The target is an Arc family DNA-binding protein from Acinetobacter.

Target sequence: MTNTNDGEPISPQYSLRLPIELREKLTNAAKNNSHSLNKEIITRLEQSLILEKCPECVKYLQTVKNHEKIFEEQYKMFEELNKRDTE

Starting minibinder sequence: MSEEEEELEELAREIKERIAELVIERQAEIYRERAREQGLSPRAAEVLEEFIERHARLLREEVEQ

Predicted complex (target, then binder):
């Protein structure tokens, strides 16, 4: 049984605990966008779900992951080479 | 190409650019902090900055694909 009335749907409430730094960033963003904090969070979550439906964006996220992995491997090699240079 | 397709491509590019800049900033913070903790030489730290900058450039270039 839905609780929806015409013109005013009722959403269930859920309590969310946010790290302080994240809450401050979202509060500032909401202020810049003239939104409540709740609306700012909902909007960003909806955009994240839309990103999952954007194949080009999903492919780009995979590219980002590959670059991060390569960077980590390069950093480890650089670190080892730097140690050898002191010998 | 329709105007709607053009608008969708521009939106996707804007989203990818936003992702790229957030990741670039975060990656730079992570590796600079690791370098400080590890105590790299000044020359090695300069090389790290070149790696960070190169990876930023590559991520930005990939937005166009």
């Amino acid at each position: 049984m839905t609780n929806t009335n015409d013109g005013e749907p009722i959403s269930p409430q859920y309590s969310l605990r946010l790290p302080i730094e994240l809450r401050e960033k979202l509060t500032n963003a909401a202020k810049n966008n003239s939104h409540s904090l709740n609306k700012e969070i909902i909007t960003r979550l909806e955009q994240s779900l839309i990103l999952e439906k954007c194949p080009e964006c999903v492919k780009y996220l995979q590219t980002v992951k590959n670059h991060e992995k390569i960077f980590e491997e390069q950093y480890k090699m650089f670190e080892e080479l730097n140690k050898r240079d002191t010998e | 190409m329709s105007e709607e397709e053009e608008e969708l491509e521009e939106l996707a590019r804007e989203i990818k650019e936003r992702i790229a800049e957030l990741v670039i900033e975060r990656q730079a913070e992570i590796y600079r902090e690791r370098a400080r903790e590890q105590g790299l030489s000044p020359r090695a730290a300069e090389v790290l900055e070149e790696f960070i900058e190169r990876h930023a450039r590559l991520l930005r270039e990939e937005v166009e694909q």

All structures and effects on binding described here are computed predictions, not laboratory measurements.

## Design 1: A35V and H55F

The starting binder is the first template, the running best on which swaps are made. Its Ala35 grazes target Tyr75, while its His55 lies against target Phe71 and hydrogen-bonds to Gln74. With both swapped, the design underperforms in silico and is dropped. It cannot be placed reliably on the target, perhaps because the hydrogen bond is lost or valine crowds Tyr75.

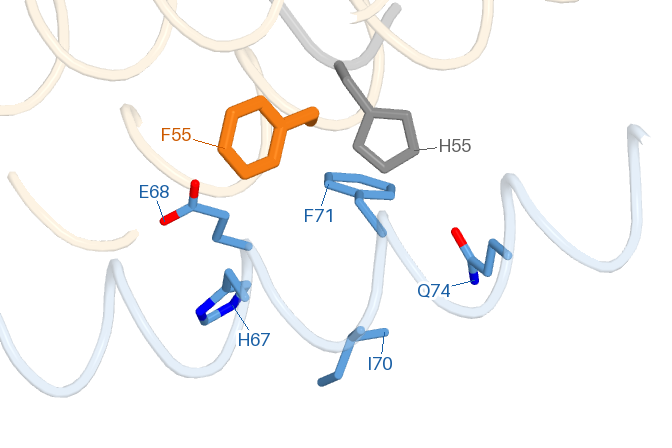
H55F, with the old side chain gray, the new one orange, and target residues including Phe71 and Gln74 blue. Each close-up shows one of several predicted models, with close polar atoms joined by dashes; the description keeps to bonds found in a majority of the models.

## Design 2: F51V and Q65Y

Binder Phe51, in helix 2, touches target Phe71 and Phe78, and the terminal Gln65 only brushes target Glu56. Predicted binding is about the same, so the template stays. Val51 keeps only Phe71, and Tyr65 finds no lasting partner. A ring at position 51 appears dispensable.

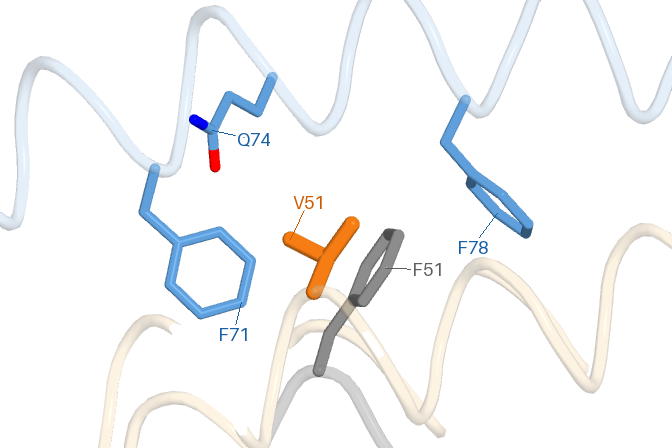
F51V beside target Phe71, Gln74 and Phe78.

## Design 3: Y31F and R34M

In binder helix 1, Tyr31 hydrogen-bonds to target Glu72 and touches Phe71 and Tyr75, while Arg34 forms a salt bridge with Glu72 and also meets Tyr75. The swaps are expected to reduce affinity and are discarded. No dependable complex emerges, plausibly because Glu72 loses both polar partners.

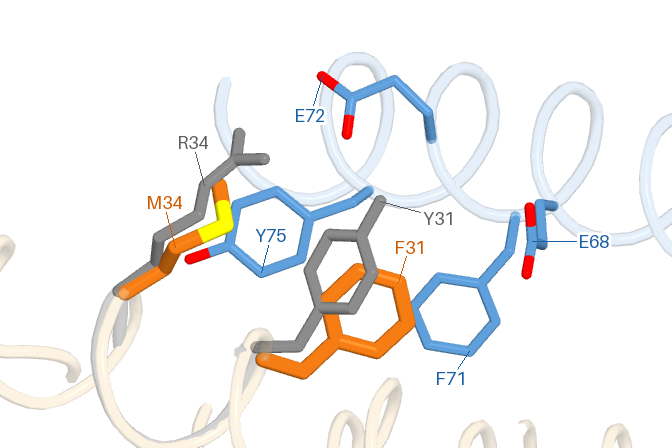
Y31F and R34M laid onto the template's pose, near target Phe71, Glu72 and Tyr75.

## Design 4: L40F

Leu40, in the loop between the binder's helices, scarcely reaches target Tyr75 and Asn82. This design is predicted to bind far better and becomes the template. Phe40 nestles against target Tyr75, Phe78, Glu79 and Asn82. Binder Ser41 gains a hydrogen bond to target Asp85, and binder Arg43 meets target Leu81. The broad ring probably fills space that leucine leaves open, anchoring the loop.

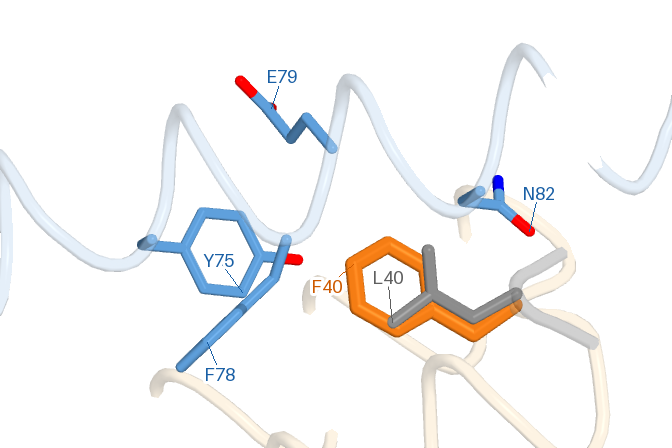
L40F among target Tyr75, Phe78, Glu79 and Asn82, with the old binder laid onto the new pose.

## Design 5: K16R and A44V

Binder Lys16, in helix 1, rests on target Cys57 and Tyr60; Ala44, early in helix 2, sits against target Leu81 and Asn82. A much weaker binder is expected, and neither swap is kept. Its placement is uncertain. Branched valine may not fit where alanine does, though the arginine could also be responsible.

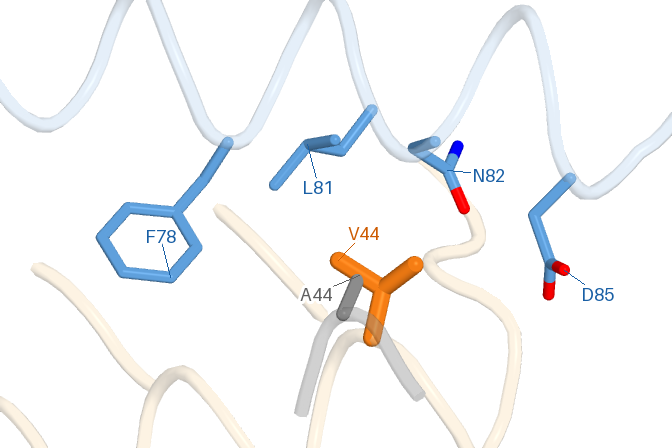
A44V near target Phe78, Leu81, Asn82 and Asp85.

## Design 6: F51M

The template's Phe51 contacts target Phe71, Gln74 and Phe78. Methionine performs comparably in silico and is not adopted. It reaches the same residues, suggesting that a flexible hydrophobic chain can stand in for the ring. Packing gained along the binder's helices may offset hydrogen bonds lost at its Ser41.

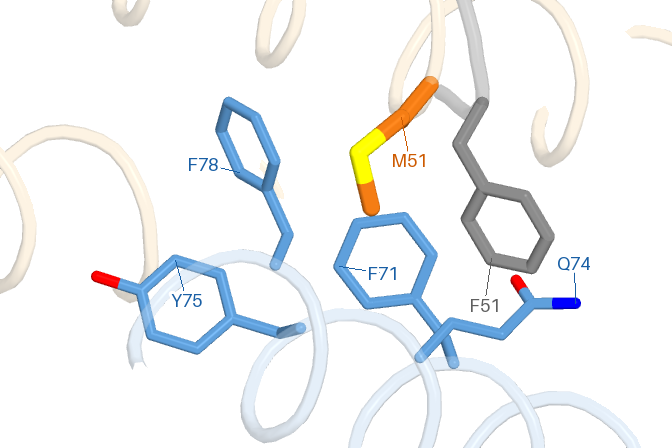
F51M against target Phe71, Gln74 and Phe78.

## Design 7: R34H and R43K

Binder Arg34 pairs with target Glu72 and touches Tyr75; binder Arg43 pairs with target Asp85 and touches Leu81. Predicted binding is far worse, leaving the template unchanged. There is no trustworthy pose to inspect, but histidine, short and mostly neutral, is unlikely to preserve its salt bridge, and lysine may weaken the other.

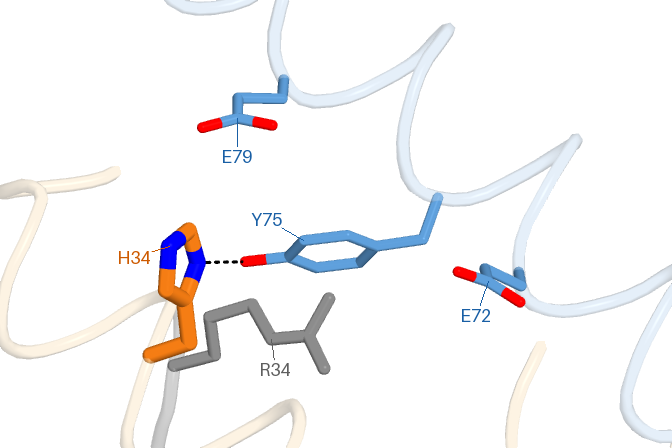
R34H facing target Glu72, Tyr75 and Glu79.

## Design 8: F40L and E62L

Binder Phe40 contacts target Tyr75, Phe78, Glu79 and Asn82, and Glu62, late in helix 2, leans on target Tyr60. The pair underperforms in silico and is set aside. Leu40 retains only Phe78, nearby packing with target Leu81 and Asp85 thins, and Leu62 meets target His67 instead. This fits an anchoring role for Phe40, although E62L may contribute.

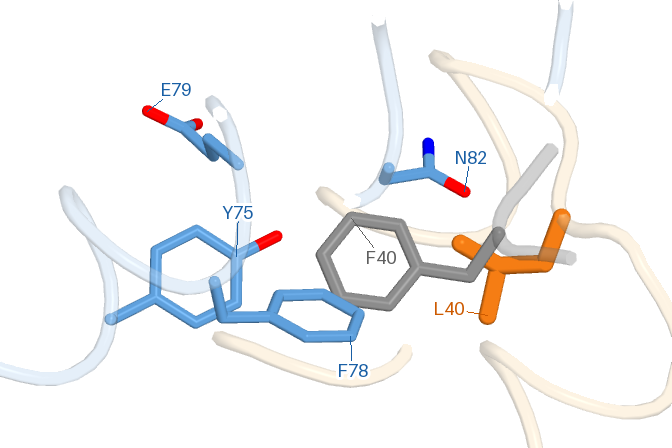
F40L among target Tyr75, Phe78, Glu79 and Asn82.

## Design 9: V47M and V63A

In binder helix 2, Val47 touches target Phe78 and Leu81, and Val63 touches target Tyr60. Together the swaps are expected to enhance affinity, and both enter the template. Each keeps its partners, while binder Ala44 loses Leu81, so the contacts do not explain the gain. Longer methionine may cover the hydrophobic patch better, but neither swap is tested alone.

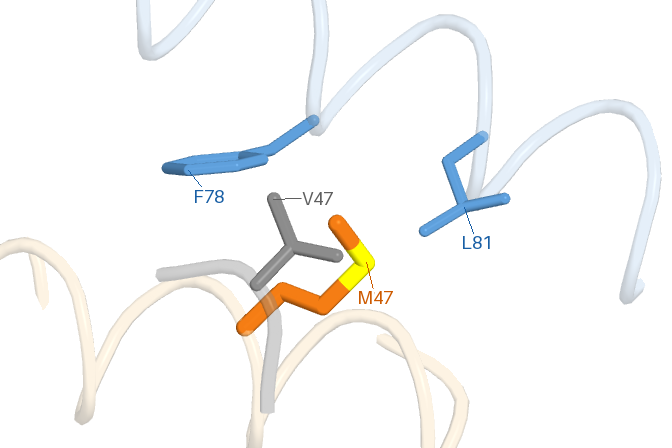
V47M beside target Phe78 and Leu81.

## Design 10: Q38E

Gln38, at the end of binder helix 1, hydrogen-bonds to target Tyr75 and Glu79. Little change in affinity is predicted, and the template keeps glutamine. Glu38 still bonds to Tyr75 but puts a negative charge beside Glu79. A new salt bridge from binder Arg34 to Glu79 may balance that repulsion.

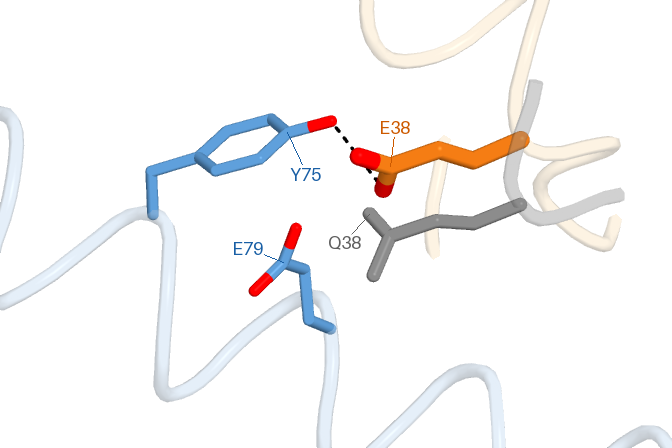
Q38E next to target Tyr75 and Glu79.

## Design 11: Q27L and F51Q

Binder Gln27, in helix 1, skims target Glu68 and Phe71, while binder Phe51 lies against target Phe71, Gln74 and Phe78. The result is expected to be a stronger binder and takes over as the template. Leu27 rests against Glu68, and Gln51 hydrogen-bonds to Gln74 while still touching Phe78. Binder His55 gains hydrogen bonds to target His67 and Gln74. This polar network, the leucine's packing, or both could account for the improvement.

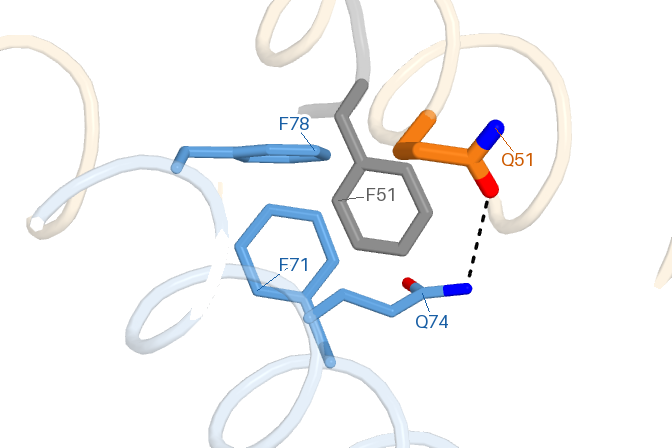
F51Q alongside target Phe71, Gln74 and Phe78.

## Design 12: F40W and L48K

Binder Phe40 sits among target Tyr75, Phe78, Glu79 and Asn82, and Leu48, in helix 2, contacts target Phe71, Tyr75 and Phe78. The design heavily underperforms in silico and is abandoned. Its binding mode is unresolved. Burying lysine's charge among aromatic rings is probably costly, and tryptophan may be too large for the loop's site.

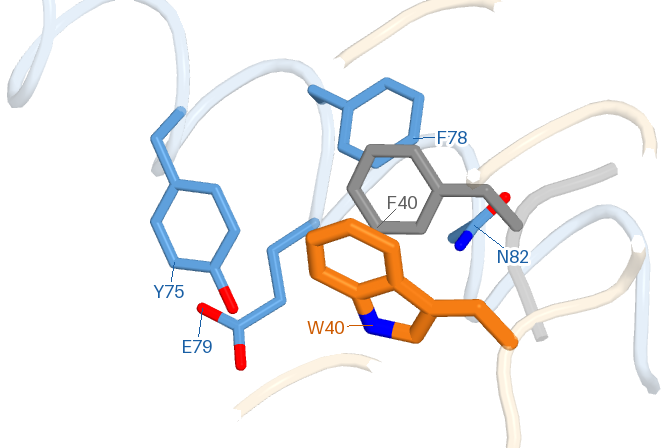
F40W near target Tyr75, Phe78, Glu79 and Asn82.

## Design 13: M47Y and L59H

Binder Met47 covers target Phe78 and Leu81. Further along helix 2, Leu59 touches target Val64 and His67, with a backbone hydrogen bond to Tyr60. A large drop in affinity is expected, so the template stands. Both new residues keep those contacts, but binder Ala20 loses target Tyr60 and binder His55 loses its bond to His67. Bulkier, more polar side chains may be nudging the helices out of place.

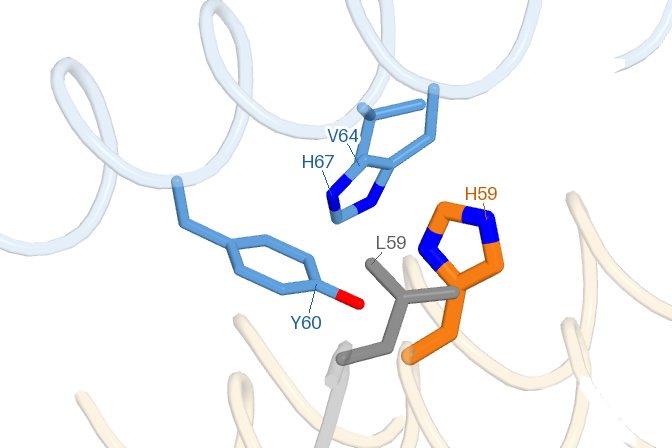
L59H beside target Tyr60, Val64 and His67.

## Design 14: L59A

Only binder Leu59 changes, at its site against target Tyr60, Val64 and His67. The alanine version is predicted to bind far worse and is not retained. No convincing complex is found. Alanine can still make backbone hydrogen bonds, so the missing hydrophobic bulk is the likely cause.

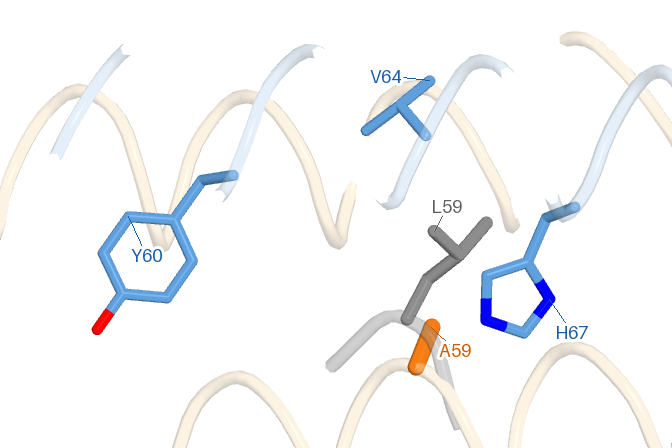
L59A near target Tyr60, Val64 and His67.

## Design 15: K16R and R43K

Binder Lys16 forms a salt bridge with target Glu56 and touches Cys57 and Tyr60; binder Arg43 bridges to target Asp85 and touches Leu81. This is expected to be a weaker binder and goes no further. Both salt bridges disappear, leaving Arg16 on Tyr60 and Lys43 on Leu81. Since charge is conserved, reach and shape seem to matter.

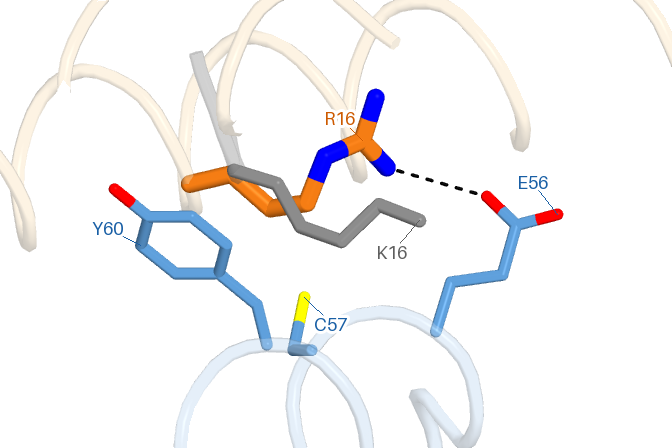
K16R facing target Glu56, Cys57 and Tyr60.

## Design 16: R34K and L59F

Binder Arg34 bridges target Glu72 and Glu79 and touches Tyr75, while binder Leu59 meets target Tyr60, Val64 and His67. Predicted binding worsens, and the template is unchanged. Phe59 keeps leucine's contacts, but Lys34 holds only Tyr75, and binder Tyr31 and His55 lose hydrogen bonds to Glu72 and His67, respectively. These polar losses may explain the result, though either swap could contribute.

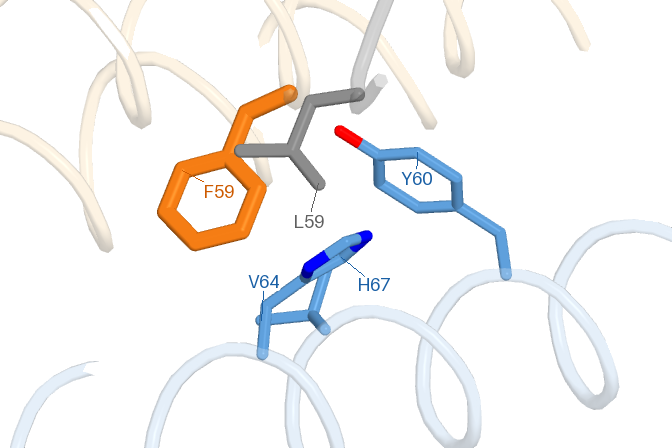
L59F against target Tyr60, Val64 and His67.

## Design 17: E62D

Binder Glu62 touches target Thr63 and hydrogen-bonds to His67. Aspartate roughly matches the template in silico and is not carried forward. The shorter chain contacts target Tyr60 instead, suggesting that the hydrogen bond adds little.

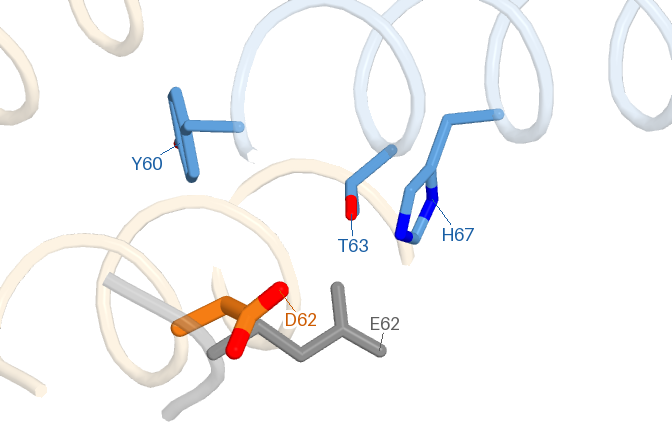
E62D near target Tyr60, Thr63 and His67.

## The resulting binder

Design 11 is the best overall. It carries Q27L, L40F, V47M, F51Q and V63A, has a confidently modelled interface, and is predicted to bind far better than the start.

Final sequence: MSEEEEELEELAREIKERIAELVIERLAEIYRERAREQGFSPRAAEMLEEQIERHARLLREEAEQ

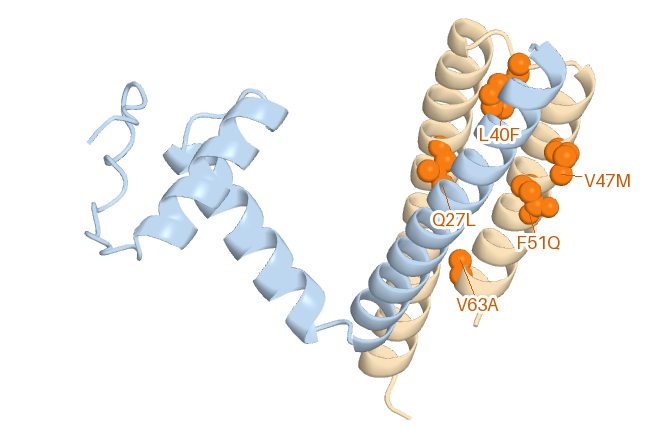
The final complex, with the target pale blue, the binder pale orange, and side chains that differ from the start as orange spheres.

## What the target wants

The predictions favor two binder helices covering the target's hydrophobic stripe from Tyr60 to Leu81. Single swaps give the clearest support to binder Phe40, against target Tyr75 and Phe78, and binder Leu59, against target Val64 and His67.

Paired swaps suggest, less firmly, keeping the binder's hydrophobic Leu27, Met47 and Leu48 and its small Ala35, Ala44 and Ala63. They also favor its Lys16, Arg34 and Arg43 for salt bridges, and its Tyr31, Gln51 and His55 for hydrogen bonds. Binder positions 38, 51 and 62 tolerate some variation.

The predictions disfavor shrinking binder residues 40 or 59, and probably also placing a charge at 48 or removing the partners of target Glu72. Even exchanges between lysine and arginine can cost the modelled salt bridges.